# Reviewing a minibinder against Ideonella MreB

The target is the rod shape-determining protein MreB from Ideonella, possibly a single domain of it: MFAWLRSLISAAAVVELHSSRIRVRDVSNRKDFDFEPLLSIDANQRVVSVGHPIPASAVKTYSPFASPAAFADDPRIAQLILTFAYSKLGSSAWLKPAPRVVLTVVADHANGAGHLSDDVLVKLSASAGARATVIHRGRTISDAEALRLLDAA

The starting design is a 71-residue minibinder: MTAEEVIEKFKKLLKERSPNIEIKVRPVKYDGRNAYLFDLYDPDEGEYMLVRGVEYPGLIFKYDPKKSYKN

This is the structural model for those sequences.
Amino acid sequence: MFAWLRSLISAAAVVELHSSRIRVRDVSNRKDFDFEPLLSIDANQRVVSVGHPIPASAVKTYSPFASPAAFADDPRIAQLILTFAYSKLGSSAWLKPAPRVVLTVVADHANGAGHLSDDVLVKLSASAGARATVIHRGRTISDAEALRLLDAA
Amino acid sequence: MTAEEVIEKFKKLLKERSPNIEIKVRPVKYDGRNAYLFDLYDPDEGEYMLVRGVEYPGLIFKYDPKKSYKN
Repeated sequence: MFAWLRSLISAAAVVELHSSRIRVRDVSNRKDFDFEPLLSIDANQRVVSVGHPIPASAVKTYSPFASPAAFADDPRIAQLILTFAYSKLGSSAWLKPAPRVVLTVVADHANGAGHLSDDVLVKLSASAGARATVIHRGRTISDAEALRLLDAA
Repeated sequence: MTAEEVIEKFKKLLKERSPNIEIKVRPVKYDGRNAYLFDLYDPDEGEYMLVRGVEYPGLIFKYDPKKSYKN
């Protein structure tokens, strides 16, 4: 009986941190979504967008994965961007899973997401809603390899 | 959509799939966020499942395999 529910609230994903994009690959549902990891706030410090388009009400935009200085400006912004990324997972608009994530650092360079340590990335991912995170640094990996990494963890 | 709206949609989905299901919802805190524990018991199957929904706009759901069982 509950096997159908377990299936609906279980998701495996590969989330790739590129130099100017985050790509979200939902392995369980065979779909993807990508966006520029920008977060914009209005004058009342409310989030008005992640990625594009940036609405006219935006007064400040953050790019926390662009550099160490950008991350350090407000580390909570990186968490919010990953929360947005993870919100795209699952087959339902409202029944959202706590995913198992292979978090891939494709732009493994000090001036990009590569400056973030594995420990920082795991903590960000968990705070964004992941129930398990494996960090992978290097080229993107296949869905099958991602599942192997998640199953071995 | 609000946590309250998600809870009601979830209860409705559960009742549609398992009309005799017993559902208890307990508000808790999880890592500084509002969360809800769903004690789900299907008497027709003798199956219990513990599900946690954590508030991130709406809810993000996880089941607890260590506290879920089937007789």

The site combines the target's largely hydrophobic N-terminus (M1, F2, W4, L5, R6, I9), its W94 to A98 loop, and a patch around T83 and S127 to R131. The binder's first helix lays F10, L13 and their neighbors against target W4, L5, W94 and L95. Its second and third strands cover target F2, while its fourth pairs with the backbone of target K96 and A98 through F61.

All structures here are computed, so every effect on binding is a prediction rather than a measurement. Each step is compared with the working design, the best one so far.

## L40H/Y56F

This pair is predicted to be severely damaging and is dropped. Binder L40, in strand 2, rests against target F2, while Y56, in strand 3, contacts target T83 and S127 to G129 and hydrogen-bonds to the S127 backbone. The variant cannot be placed reliably. A polar histidine may suit target F2 poorly, and phenylalanine lacks the tyrosine hydroxyl, but the effects cannot be separated.

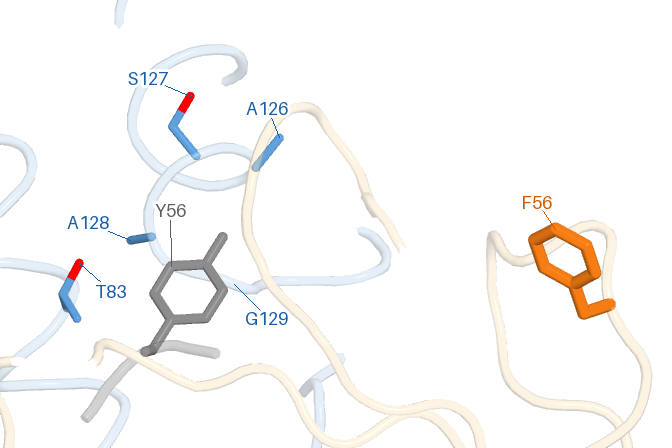
Y56F overlaid on the earlier pose near target T83 and A126 to G129, with the old side chain gray, the new one orange and target residues blue. These views use one predicted model apiece and draw its polar contacts as dashes; some don't hold up in repeat predictions, and the text doesn't count them.

## F10Y/E47Y

Predicted affinity decreases sharply, so the starting design stays. Binder F10 sits among target L5, W94 and L95, where an added hydroxyl could be costly to bury. In strand 3, E47 hydrogen-bonds to the target F2 backbone and forms a salt bridge with target R6, which tyrosine cannot reproduce. With no dependable model of the new complex, either swap could be responsible.

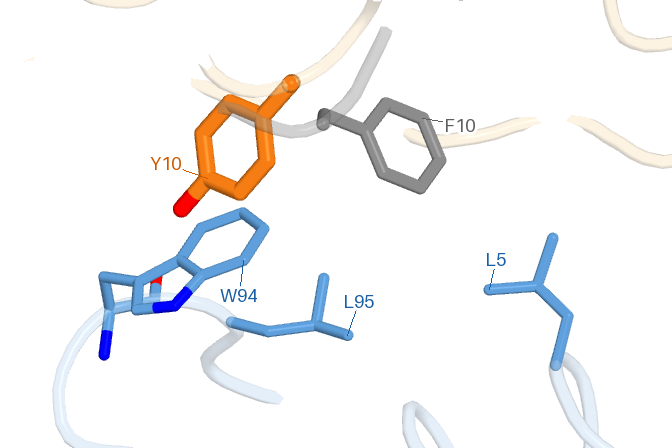
F10Y overlaid on the earlier pose among target L5, W94 and L95.

## L40I/F61L

The variant underperforms in silico and is set aside. Binder I40 still meets target F2, and L61 keeps the contacts with target I9 and L95 along with the backbone pairing. Elsewhere, binder L14 gains target L5, but I21 leaves target F2 and E47 loses its hydrogen bond and salt bridge. The altered shapes may unsettle the fit around the target's N-terminus.

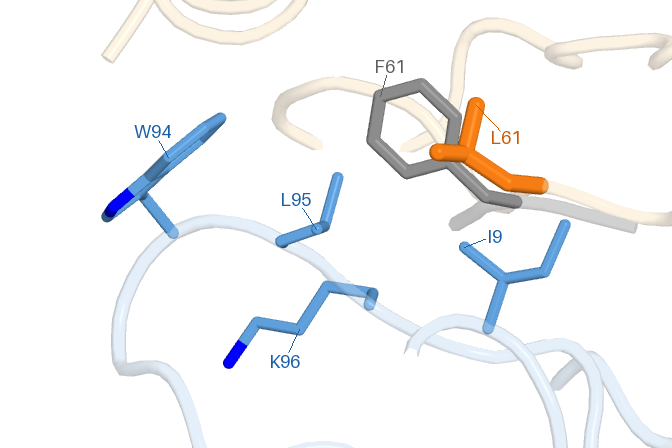
F61L beside target I9, W94, L95 and K96.

## F10Q/L14I

Predicted affinity is much lower, and neither helix swap is kept. Binder F10 and L14 normally cover target L5, W94, L95 and W4, but the variant finds no reliable placement. Putting a polar amide in place of an aromatic ring within this greasy cluster is a plausible cause.

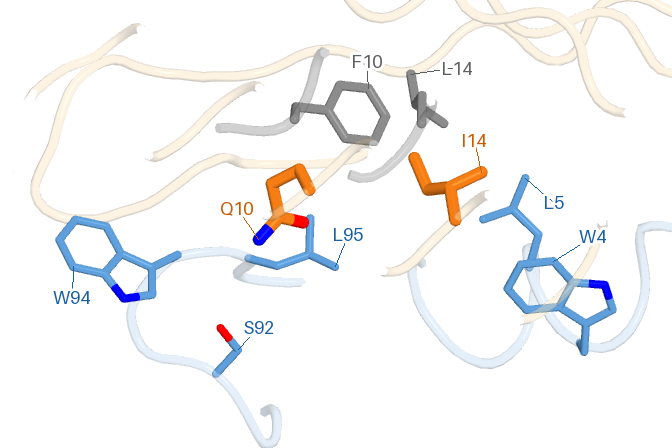
F10Q/L14I with target W4, L5, S92, W94 and L95.

## Y56H/F61E

This step underperforms badly in silico and is discarded. Its binding geometry is uncertain, so only the old contacts offer clues. Glutamate at binder position 61 would bring a charge against target I9 and L95, and histidine at 56 offers less surface to the patch around target A128.

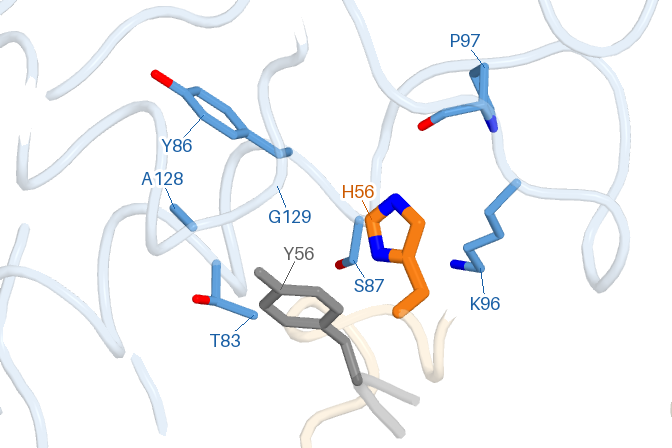
Y56H overlaid on the earlier pose near target T83, Y86, A128 and G129.

## L14I/K62R

Both swaps are predicted to be tolerated, without a gain, and the working design stands. Binder I14 only grazes target W4, while R62, in strand 4, keeps target R131 and adds A98. Binder Y56 loses its hydrogen bond to target S127, suggesting that bond is dispensable. The tolerance of L14I here also points to F10Q as the main problem in the earlier pair.

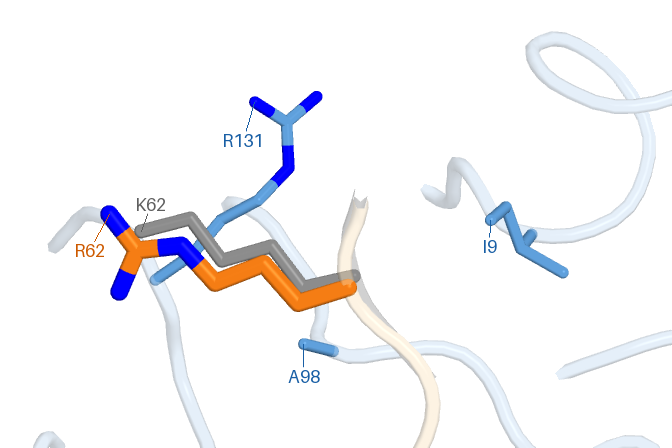
K62R near target I9, A98 and R131.

## F10E/R33Y

A large drop in predicted affinity rules this pair out. Binder R33, in strand 2, only skims target Q79 and S127, whereas F10 lies within the hydrophobic cluster. No trustworthy complex emerges, but burying a carboxylate against target L5, W94 and L95 seems the likelier cause.

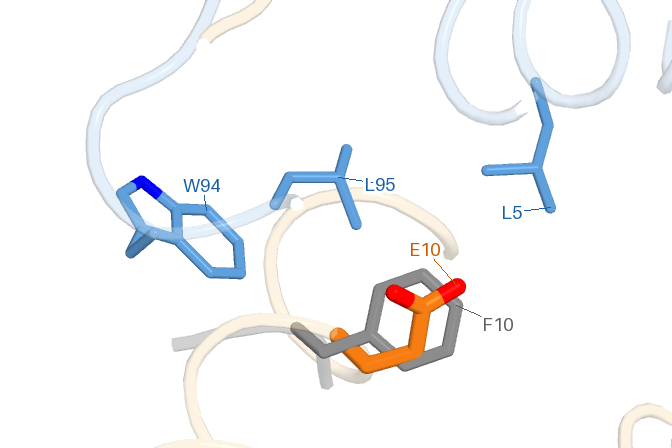
F10E overlaid on the earlier pose against target L5, W94 and L95.

## Y48R/I60M

Predicted affinity is essentially unchanged, and the swaps are not adopted. Binder position 48, in strand 3, stays at the fringe of target F2 with either side chain. In strand 4, M60 reaches target Y86 and G129 where I60 met A98, apparently an even trade.

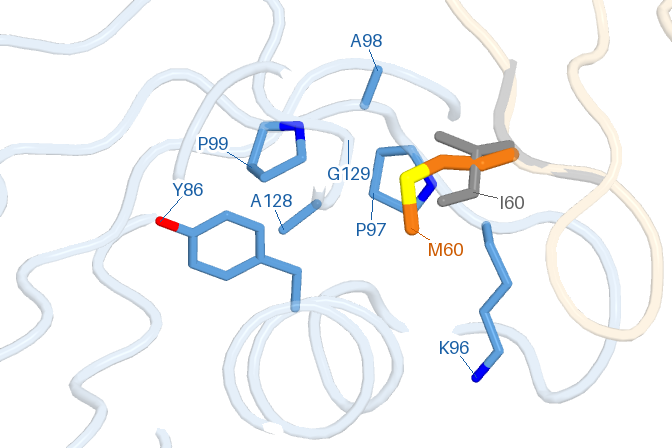
I60M near target Y86, A98 and G129.

## E47D/L59V

This pair is predicted to be advantageous and enters the working design. The shorter binder D47 gives up the salt bridge to target R6, lies against target M1 and F2, and hydrogen-bonds to that methionine's backbone. In strand 4, V59 settles against target S87 and K96, where L59 made only glancing contacts.

Binder Y63 also gains target L95 and backbone hydrogen bonds with target K96 and A98. A reseating of strand 4 may therefore explain the gain, although neither swap is tested alone.

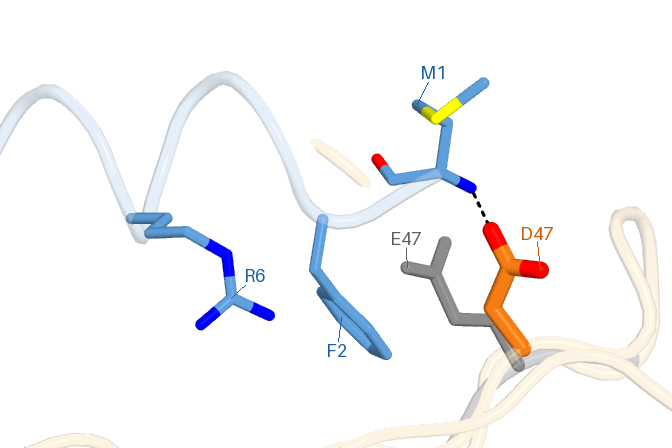
E47D beside target M1, F2 and R6.

## D47E/V51I

Predicted affinity decreases, so D47 and V51 remain. The restored glutamate touches target F2 but loses target M1 and does not recover the salt bridge. In strand 3, I51 adds target L5 to its contact with I9, while binder L14 loses target W4. The shorter acid may fit the terminus better, or the extra bulk at 51 may displace the helix.

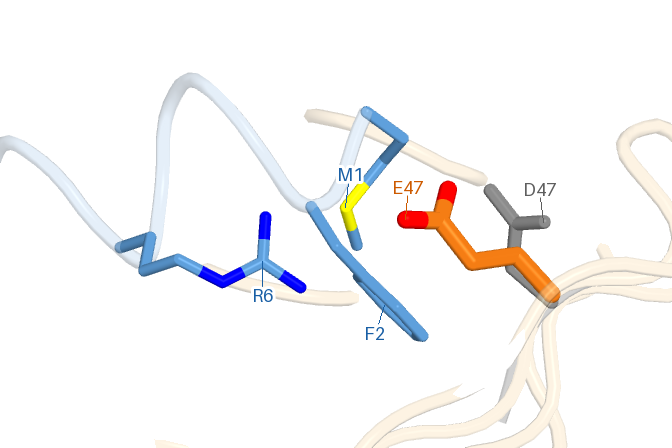
D47E with target M1, F2 and R6.

## V51R/S68T

These swaps are predicted to be highly damaging and are rejected. Binder V51 contacts target I9, and the loop residue S68 hydrogen-bonds to target R6. The variant has no convincing placement. A long, charged arginine plausibly disrupts the nonpolar contact, though the threonine may contribute.

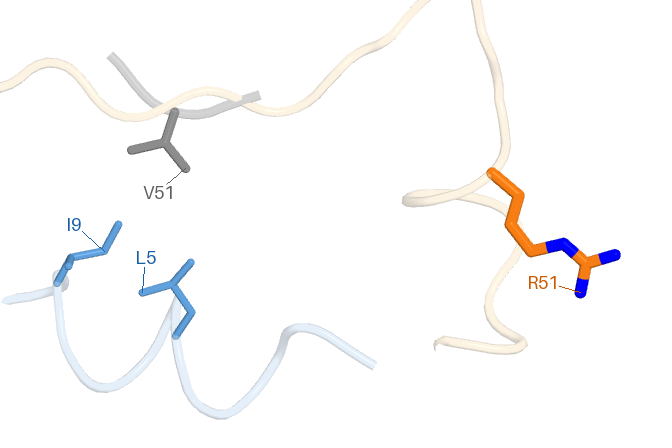
V51R overlaid on the earlier pose beside target L5 and I9.

## K9R/K62F

Predicted affinity increases greatly, and both swaps are carried forward. In the binder helix, R9 lies against target W94 just as lysine did. The contacts change more at position 62: lysine touched target A98 and G129, whereas phenylalanine meets target I9 and L95 and pairs its backbone with target K96 and A98.

Binder Y63 cedes those hydrophobic contacts, while P57 gains target L80 and F61 gains target T83. F62 now fills the role F61 had at the start, suggesting that strand 4 has shifted register and is anchored by the new ring. A contribution from R9 cannot be excluded.

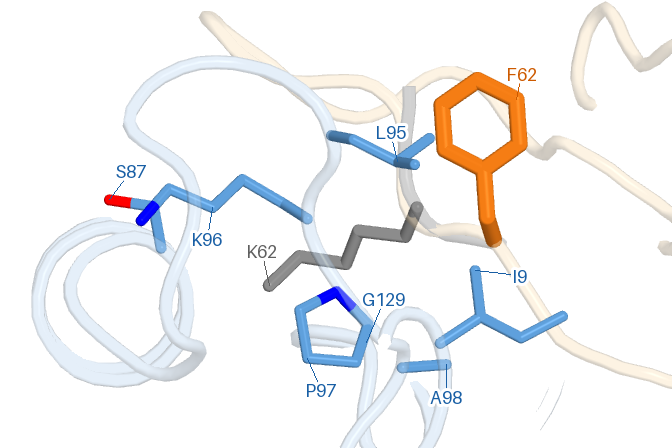
K62F among target I9, L95, K96 and A98.

## R33N/Y48W

The variant performs about equally in silico and is not retained. Binder R33 by now hydrogen-bonds to the target S127 backbone, and asparagine makes no lasting contact, so that bond appears to matter little. Even tryptophan at binder position 48 only brushes target F2 and R6.

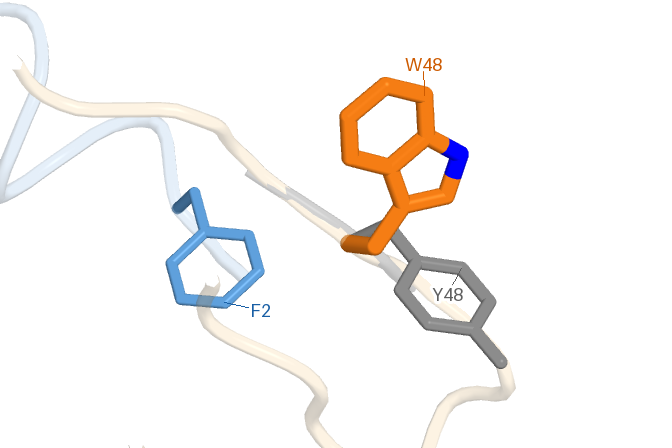
Y48W near target F2.

## E45K/D64E

These loop swaps are predicted to be tolerated but bring no advantage, leaving the working design unchanged. Binder K45 makes fuller contact with target M1, and E64 trades a hydrogen bond with target R131 for a salt bridge to target R6. Binder K67 and Y69 also lose their hold on R131, which may cancel the gains.

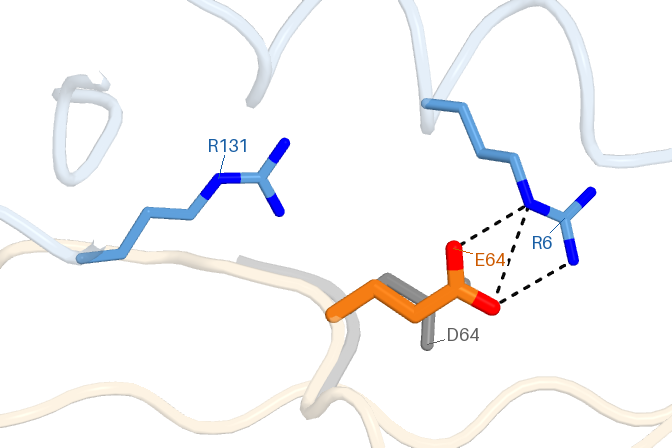
D64E with target R6 and R131.

## F61M/Y69L

Predicted affinity holds steady, and neither swap is taken up. Binder F61 now spans a broad target surface. Methionine keeps target Y86, P97, A98 and G129 but gives up T83, S87 and K96. In the binder's tail, L69 keeps target R131 and exchanges R100 for A132. A flexible hydrophobic side chain seems adequate at 61 in this arrangement.

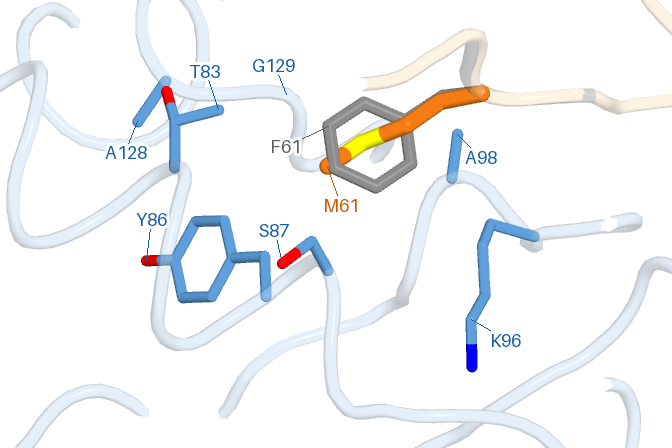
F61M among target T83, Y86, S87, K96, A98 and G129.

## R9F/V59Y

This pair underperforms the working design in silico and is dropped. Binder F9 still meets target W94, but F10 and L13 lose it. Y59 keeps target S87 and K96 and adds T83 and F84. The new ring at 9 may draw W94 away from the rest of the helix, or tyrosine may be too bulky at 59 despite its wider reach.

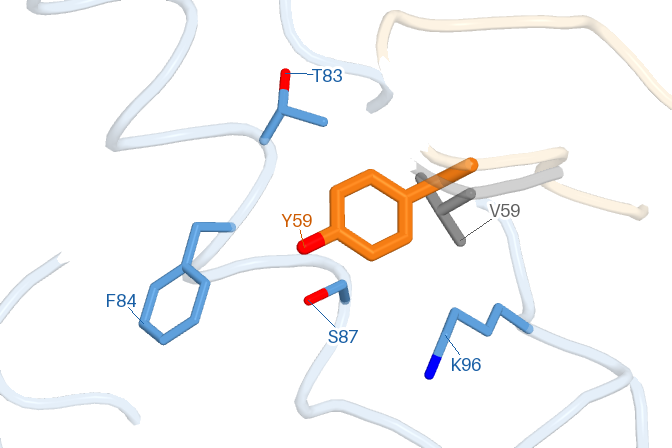
V59Y beside target T83, F84, S87 and K96.

## R33T/D47L

Predicted affinity is lower, so both swaps are left behind. Binder T33 loses the hydrogen bond to target S127, while L47 still touches target M1 and F2. Because the same loss was tolerated with R33N, suspicion falls on D47L. An acid may suit the target's positively charged amino terminus, though the contacts do not establish this.

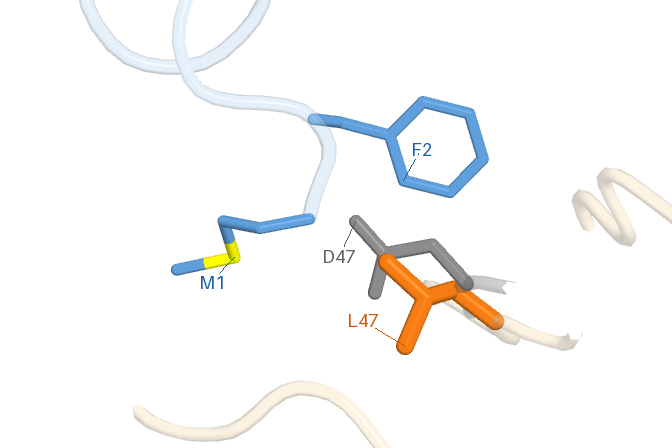
D47L beside target M1 and F2.

## R9K/F62R

Predicted affinity falls steeply, and the working design keeps R9 and F62. Binder K9 maintains contact with target W94, but R62 abandons target I9, L95 and the backbone pairing, lying instead by target A98 and R131. Binder P57 and V59 lose their contacts too. This supports F62 as the strand's anchor, although position 9 again changes alongside it.

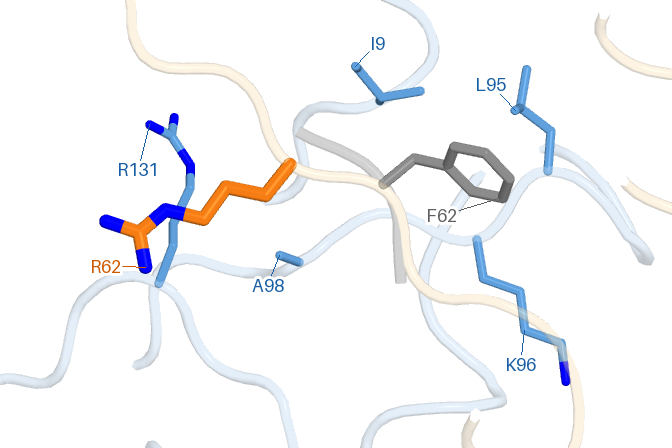
F62R with target I9, L95, K96, A98 and R131.

## K9R/E47D/L59V/K62F

The best design overall carries these four swaps. It far outperforms the starting design in silico, and its interface is modeled with confidence.

Its sequence is: MTAEEVIERFKKLLKERSPNIEIKVRPVKYDGRNAYLFDLYDPDEGDYMLVRGVEYPGVIFFYDPKKSYKN

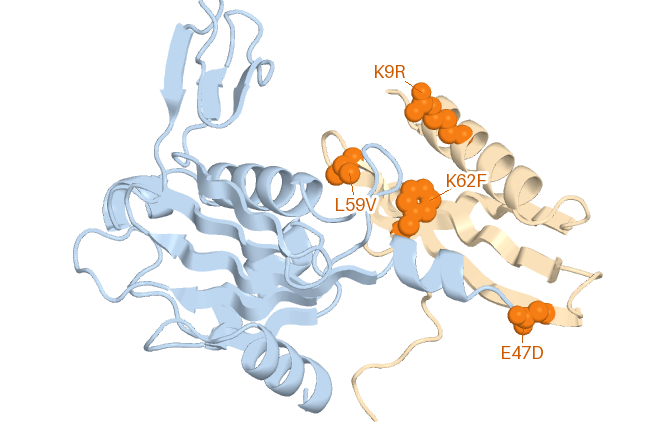
The final complex, with the target pale blue, the binder pale orange and the side chains of K9R/E47D/L59V/K62F as orange spheres.

## What this target wants

The predictions favor hydrophobic coverage of the target's N-terminus and W94 loop, together with a strand paired to the backbone of target K96 and A98. On that binder strand they favor phenylalanine at 62 against target I9 and L95, phenylalanine or methionine at 61 toward target Y86 and P97, and a compact valine at 59 beside target S87.

In the binder helix, the preferred arrangement keeps F10 among target L5, W94 and L95, supported by L13, an aliphatic residue at 14 and arginine at 9. Across the sheet, it keeps L40, M49 and V51 over target F2, L5 and I9, with a short acid at 47 beside target M1. Binder positions 45, 48, 64 and 69 appear more permissive.

The predictions argue against polar or charged side chains at binder positions 10, 40, 51 and 61, a basic residue at 62, and the combination of aromatic rings at 9 and 59. Since every swap comes paired with another, these preferences remain inferences. Added peripheral contacts bring little predicted benefit, and the favored designs keep both the hydrophobic core of the interface and its backbone pairing.